# A nanobody against a Strongyloides transthyretin-like protein

The target is a transthyretin-like family protein from Strongyloides, possibly a single domain of the full protein.

Target sequence: MQSIGVRGILKCGNEPASNVHVKLIDEDRGPDSDDLLDSSYTDHDGKFQLSGHAYELTNIDVELHILHDCNNNGKTCQREWLIRIPEKYISQDREPKKFINLGTLNLEVELEQEDKECK

The binder is a nanobody (VHH), and both chains are numbered sequentially, with no antibody scheme.

Starting design: EVQLAESGGGLVEPGGSLRLSCAASGRTSSISTIGWGRQAPGKQRELVATIILGIIEIYVDSVKGRFTISRDNAKNTVYLQMNSLKPEDTAVYYCNANIAGRGRRGYESWGQGTQVTVSS

Co-folded model of the target and the binder:
């Protein structure tokens, strides 16, 4: 049994980035891969906390996906940030022993390579 | 594939400083996190400093205020400036990178390691 917990705060410029869709995904390659471990929206202060678990024989490949419209100028495709969680933060228990705290992430920053998620 | 090569390790007296370098090559634009881990004798490897998406730096509590991670994008190089070194910082230091898969399998890469020894 493997588990992971992640938390942080999202901003867009000087404002909290509320109601931002965040997902914790297991990116395995088998028929049971691409499992959604947890999904949530940031609160009015831009805060999020996600946790999930999976039963697998090998280490899970966990990604945090952040889908947002900060400085997106009304475009229909959302900006997508992807963070692969370092394997040292994966717990061997059903419940995570420690949540990785990403701190505050300001979504107004344009990453060198940034994905788009279209409907 | 991202490949990582560390340098800068050595022997230093307590209170001294060292600067480690990690040269990254390959598909470096896909790196979601890059940083440093260390493994002391008889202990498990731990992550001590990490840059997330090239913009957020996190540190383990035992090195906060003493270690600084930085990146030179032009050289695809990550640095760890280690100040006020203590004997408990003695370890093999490894560069570490995580590459997001974006619907495919991602992976974690480690360098070969560089020895840091802090002794009087």

The site spans the target's W81 to R84 strand, the following P86 to Y89, and hydrophobic L102, L105, V109 and L111. Polar residues around it include D61, E63, Q113 and D115. All structures and outcomes here are computed predictions, evaluated at the interface, and none is measured. Each trial edits the baseline, the best design so far.

## CDR3 along the target strand

Trial 1 changes I to M at position 58 in CDR2, plus G to R at position 101 and R to D at position 102 in CDR3. It scores far below the starting design, with no reliable pose. In the baseline, the binder's I58 grazes target Y89 and N101, G101 and R102 hydrogen-bond to target E63 through their backbones, and R102 forms salt bridges with target E80 and D115. Aspartate would face those acids with a like charge, a plausible cause, though the edits cannot be separated.

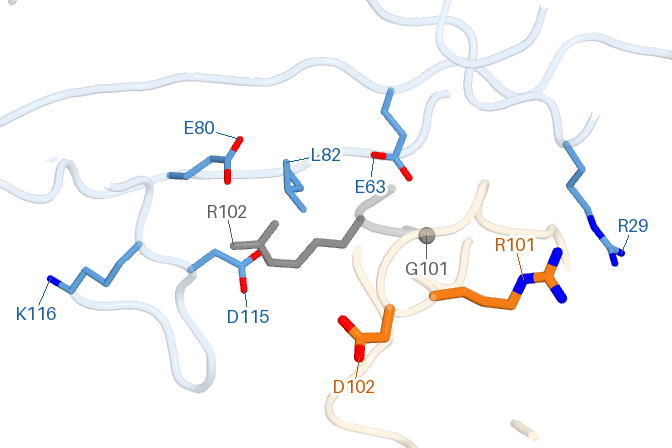
R to D at position 102 and G to R at position 101, overlaid on the baseline pose near target E63, E80 and D115, with old side chains gray, new ones orange and target residues blue. Throughout, dashed lines are the polar contacts of just the one model drawn; the discussion ignores those that don't recur across predictions.

Trial 2, A to P at position 100 in CDR3, is predicted to stabilize the complex and becomes the baseline. Alanine only brushes target E63, L82 and R84, whereas proline sits against L82 and R84. Its ring probably fills the space better and may stiffen the loop. Nearby, the binder's R102 trades its backbone hydrogen bond with E63 for a bond to the backbone of target Q113.

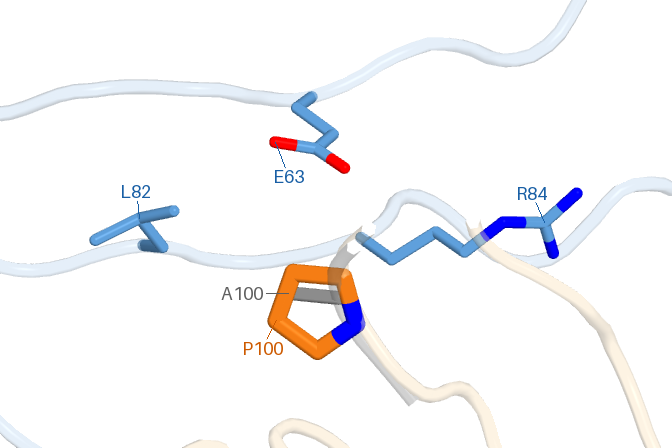
A to P at position 100, beside target E63, L82 and R84.

## Hydrophobic contacts and the polar rim

In trial 3, I to Y at position 52 in CDR2 underperforms badly in silico, leaving no dependable model of the complex. The baseline isoleucine rests on target I83. A larger aromatic ring with a polar hydroxyl may not fit this aliphatic contact.

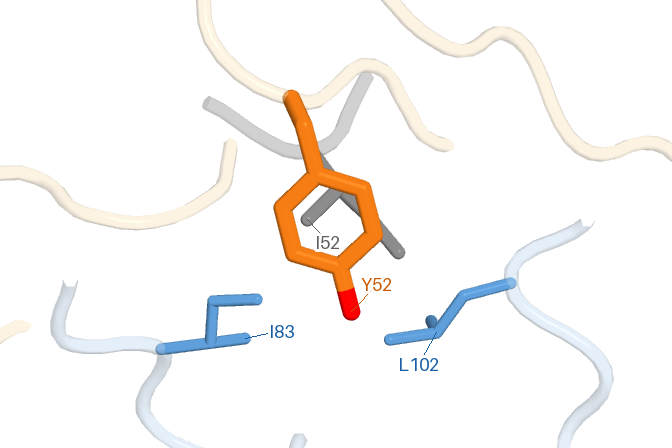
I to Y at position 52, overlaid on the baseline pose near target I83 and L102.

Trial 4 combines S to R at position 29 in CDR1 with P to V at position 100 and R to Y at position 105 in CDR3. The variant scores far below the baseline and has no credible pose. Before the edits, the binder's S29 touches target E112, P100 meets L82 and R84, and R105 lies against the similarly charged target R29. Removing that repulsion looks helpful, but losing the proline or adding bulk at the rim may outweigh it.

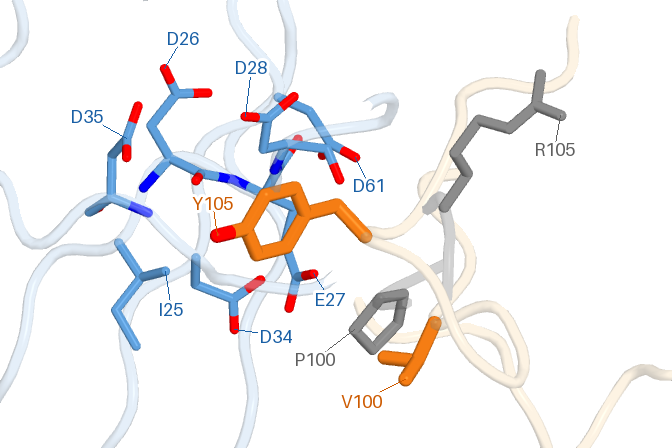
R to Y at position 105 and P to V at position 100, overlaid on the baseline pose near target E27, D28 and D61.

Trial 5 makes I to V at position 31 in CDR1, I to W at position 52, and N to L at position 98 in CDR3. These are predicted to destabilize the complex severely, and no placement is trustworthy. The binder's I31 normally bonds to target Q113 through its backbone, which valine could also do. The other edits look more disruptive: tryptophan may crowd target I83, and leucine cannot make the hydrogen bond that N98 forms with target R84.

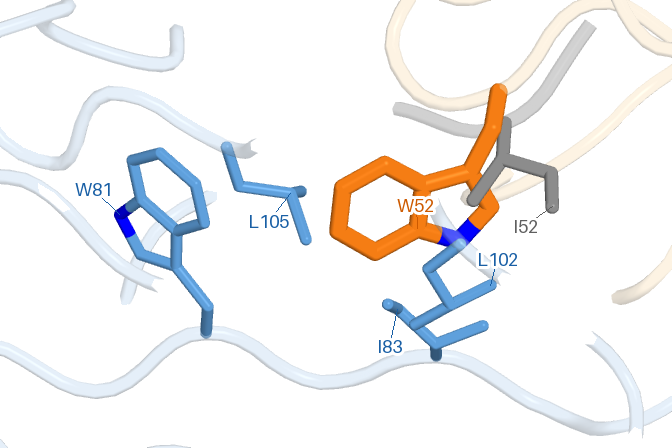
I to W at position 52, overlaid on the baseline pose near target W81, I83, L102 and L105.

Trial 6 pairs I to W at position 52 with two CDR3 edits, G to Y at position 106 and E to K at position 108. It too scores far below the baseline, without a reliable pose. The binder's G106 has a backbone hydrogen bond to target D61, which may depend on glycine's flexibility. E108 bonds to the backbone of target E87 despite their matching charges. Lysine would relieve that repulsion, but any benefit could be masked by the bulky ring at position 52.

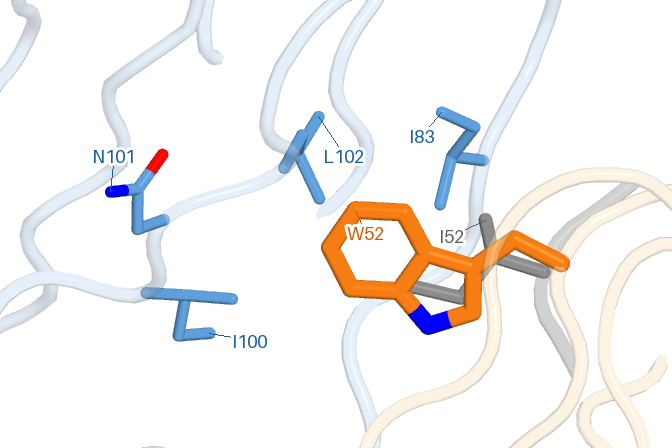
I to W at position 52, overlaid on the baseline pose near target I83, I100, N101 and L102.

Trial 7, S to G at position 30 in CDR1, scores level with the baseline and is not kept. Both residues make only glancing contact with target Q113, so the serine hydroxyl appears to contribute little.

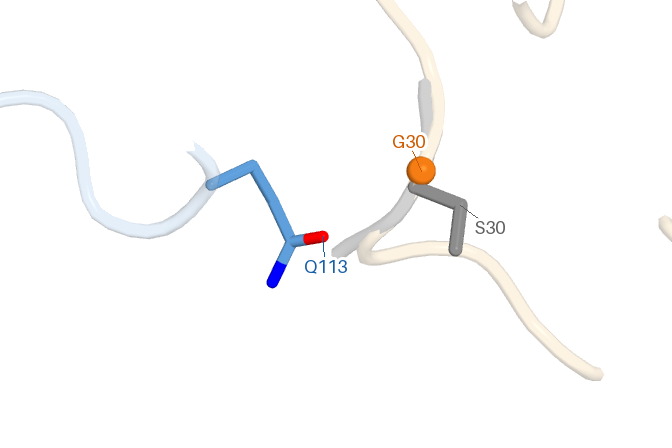
S to G at position 30, beside target Q113.

Trial 8 introduces L to K at position 53 in CDR2, N to Y at position 98 and R to K at position 102. It underperforms by a wide margin in silico, and its pose is unresolved. The binder's L53 nestles among target W81, I83 and L111, where a charge would be costly to bury. Tyrosine probably cannot reproduce the short link from N98 to target R84. Lysine at 102 keeps the charge that suits target D115 but has fewer ways to hydrogen-bond than arginine. Any of these could contribute.

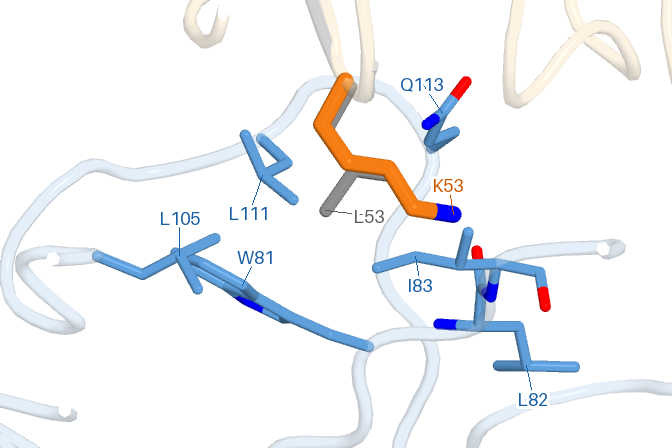
L to K at position 53, overlaid on the baseline pose near target W81, I83 and L111.

## The edges of the interface

Trial 9 brings together S to G at position 30, I to T at position 56 in CDR2, and R to K at position 105. It outperforms the baseline in silico, and all three edits are carried forward. The binder's K105 lies against acidic target D61, whereas R105 sat by positively charged target R29. T56 keeps the isoleucine's contact with target L105 but loses L102. Its neighbors gain hydrophobic contacts: I52 with target L102, I55 with V109 and I58 with I100.

Better charge matching and a resettled CDR2 are both plausible explanations. The glycine was neutral alone and still only skims target Q113, but neither of the other edits is isolated.

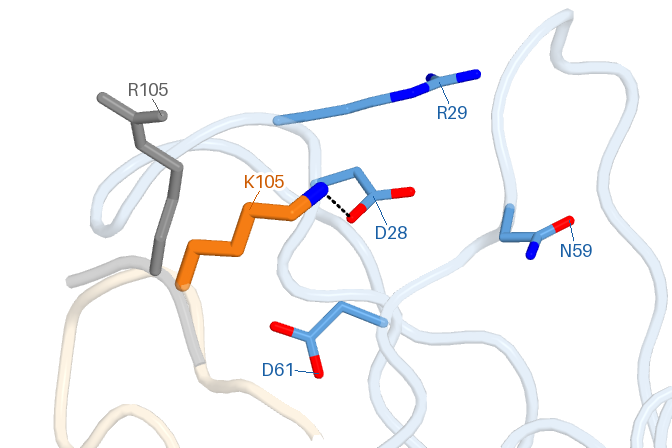
R to K at position 105, near target D28, R29, N59 and D61.

Trial 10, R to K at position 104 in CDR3, leaves predicted stability essentially unchanged, so the baseline stands. Either side chain scarcely reaches target E27, consistent with a peripheral position.

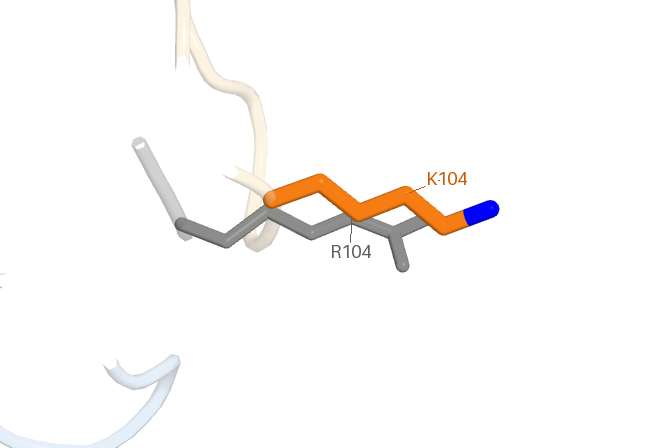
R to K at position 104, with no target residue close enough to draw.

Trial 11 applies G to S at position 30, N to Y at position 96 in CDR3, and R to T at position 104. The result is a tie in silico, and none is kept. The binder's S30 now hydrogen-bonds to target Q113, Y96 leans on target P86, which asparagine only grazed, and T104 stays marginal to target E27. Elsewhere, R102 draws against target D115 and Y107 gains a backbone bond to target R84. However, N98 loses contact with P86 and K105 with D61, so gains and losses may cancel.

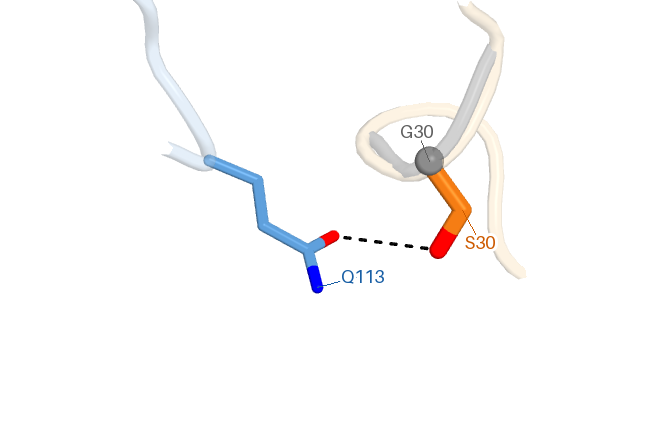
G to S at position 30, beside target Q113.

## CDR2 and CDR3 across the site

Trial 12 changes L to E at position 53, I to M at position 55 in CDR2, and I to E at position 99 in CDR3. It scores far below the baseline, with no convincing binding mode. Glutamate at 53 would put a charge among target W81, I83 and L111, as lysine did. The binder's I55 covers target W81, L105 and V109, where flexible methionine may fit less snugly. I99 hardly contacts target R84, so its contacts explain little.

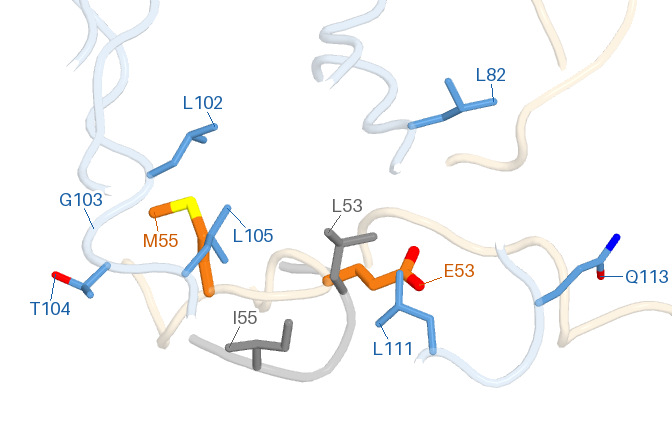
L to E at position 53 and I to M at position 55, overlaid on the baseline pose near target L102, L105 and L111.

In trial 13, S to G at position 29, N to L at position 98 and R to Q at position 102 are predicted to destabilize the complex heavily. No dependable pose emerges. Each edit removes a polar interaction: the hydrogen bonds from the binder's S29 to target Q113 and from N98 to target R84, and the salt bridge from R102 to target D115. Their separate costs are unknown.

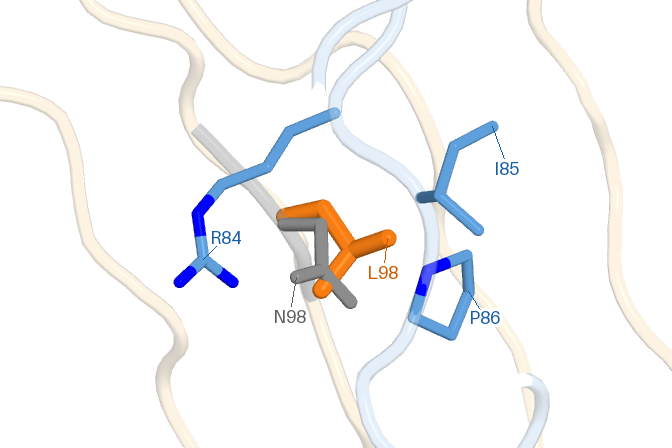
N to L at position 98, overlaid on the baseline pose near target R84, I85 and P86.

Trial 14 makes I to N at position 55, R to V at position 102 and E to H at position 108. The design greatly underperforms in silico and cannot be placed reliably. Asparagine is a polar substitute against hydrophobic target W81, L105 and V109, and valine lacks the reach and charge for target D115. Histidine removes the like charge beside target E87 but may also disturb the hydrogen bond there.

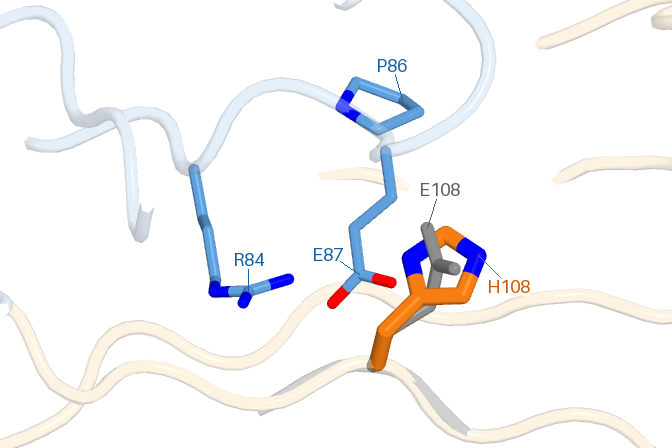
E to H at position 108, overlaid on the baseline pose near target R84, P86 and E87.

Trial 15 edits CDR3 with P to L at position 100, R to P at position 104 and Y to E at position 107. It scores below the baseline and adopts a different pose. The binder's P100 lay against target E63, L82 and R84, whereas L100 meets target Y89, K98 and I100. Position 104 shifts from grazing target E27 to grazing R7. Position 107 exchanges a faint contact with target R84 for a backbone bond to N101. Moving two prolines' worth of backbone constraint, out of position 100 and into 104, may reshape the loop.

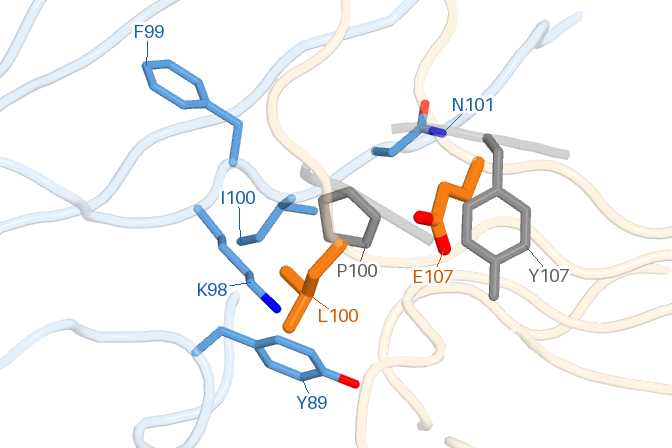
P to L at position 100 and Y to E at position 107, with the old binder overlaid on the new pose near target Y89, K98, I100 and N101.

Trial 16, L to P at position 53, is predicted to destabilize the complex sharply and yields no reliable pose. Proline is nonpolar, but it probably cannot reach target W81, I83 and L111 as leucine does, and it may distort CDR2.

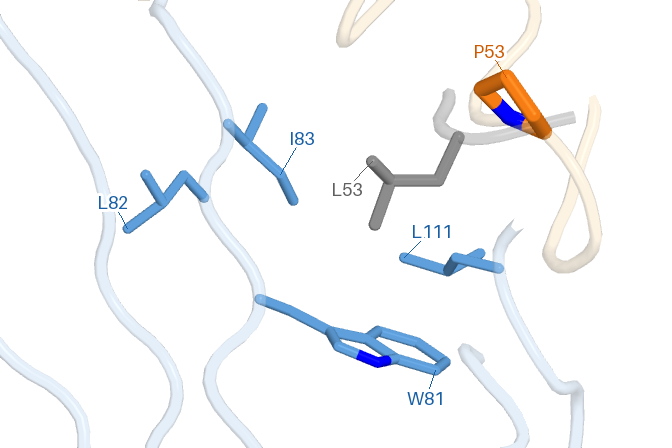
L to P at position 53, overlaid on the baseline pose near target W81, L82, I83 and L111.

## What the target wants

The best design comes from trial 9. It carries G30, T56, P100 and K105, scores far above the start, and has a confidently predicted interface.

Final design: EVQLAESGGGLVEPGGSLRLSCAASGRTSGISTIGWGRQAPGKQRELVATIILGITEIYVDSVKGRFTISRDNAKNTVYLQMNSLKPEDTAVYYCNANIPGRGRKGYESWGQGTQVTVSS

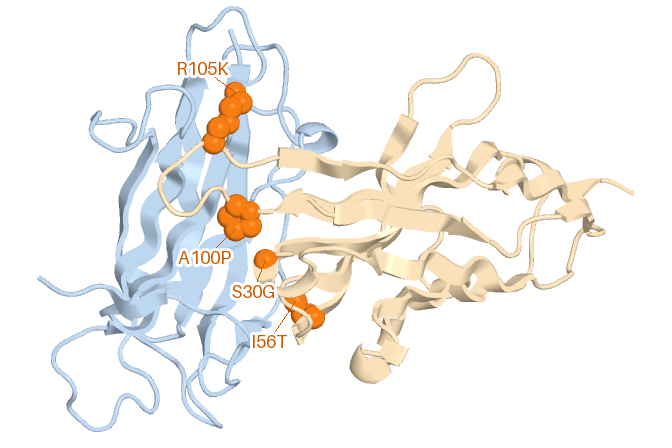
The final complex, with the target pale blue, the binder pale orange and side chains that differ from the start as orange spheres.

The predictions favor aliphatic CDR2 side chains on the target's hydrophobic face: the binder's I52 on I83 and L102, L53 among W81, I83 and L111, and I55 on W81, L105 and V109. Framework L47 covers target P86, K88 and Y89. In CDR3, they favor compact proline at position 100 against target L82 and R84.

The favored polar contacts run from the binder's N98 to target R84 and from R102 to D115 and Q113, while the backbones of G101 and G106 bond to E63 and D61. K105 beside target D61 and T56 belong to the best combination, although their evidence, like that for N98 and R102, comes from grouped edits. Positions 30 and 104 tolerate modest changes.

The clearest things to avoid in these models are tyrosine at binder position 52 and proline at 53. Grouped edits also argue against tryptophan at 52, charge at 53, and replacing N98, P100 or R102.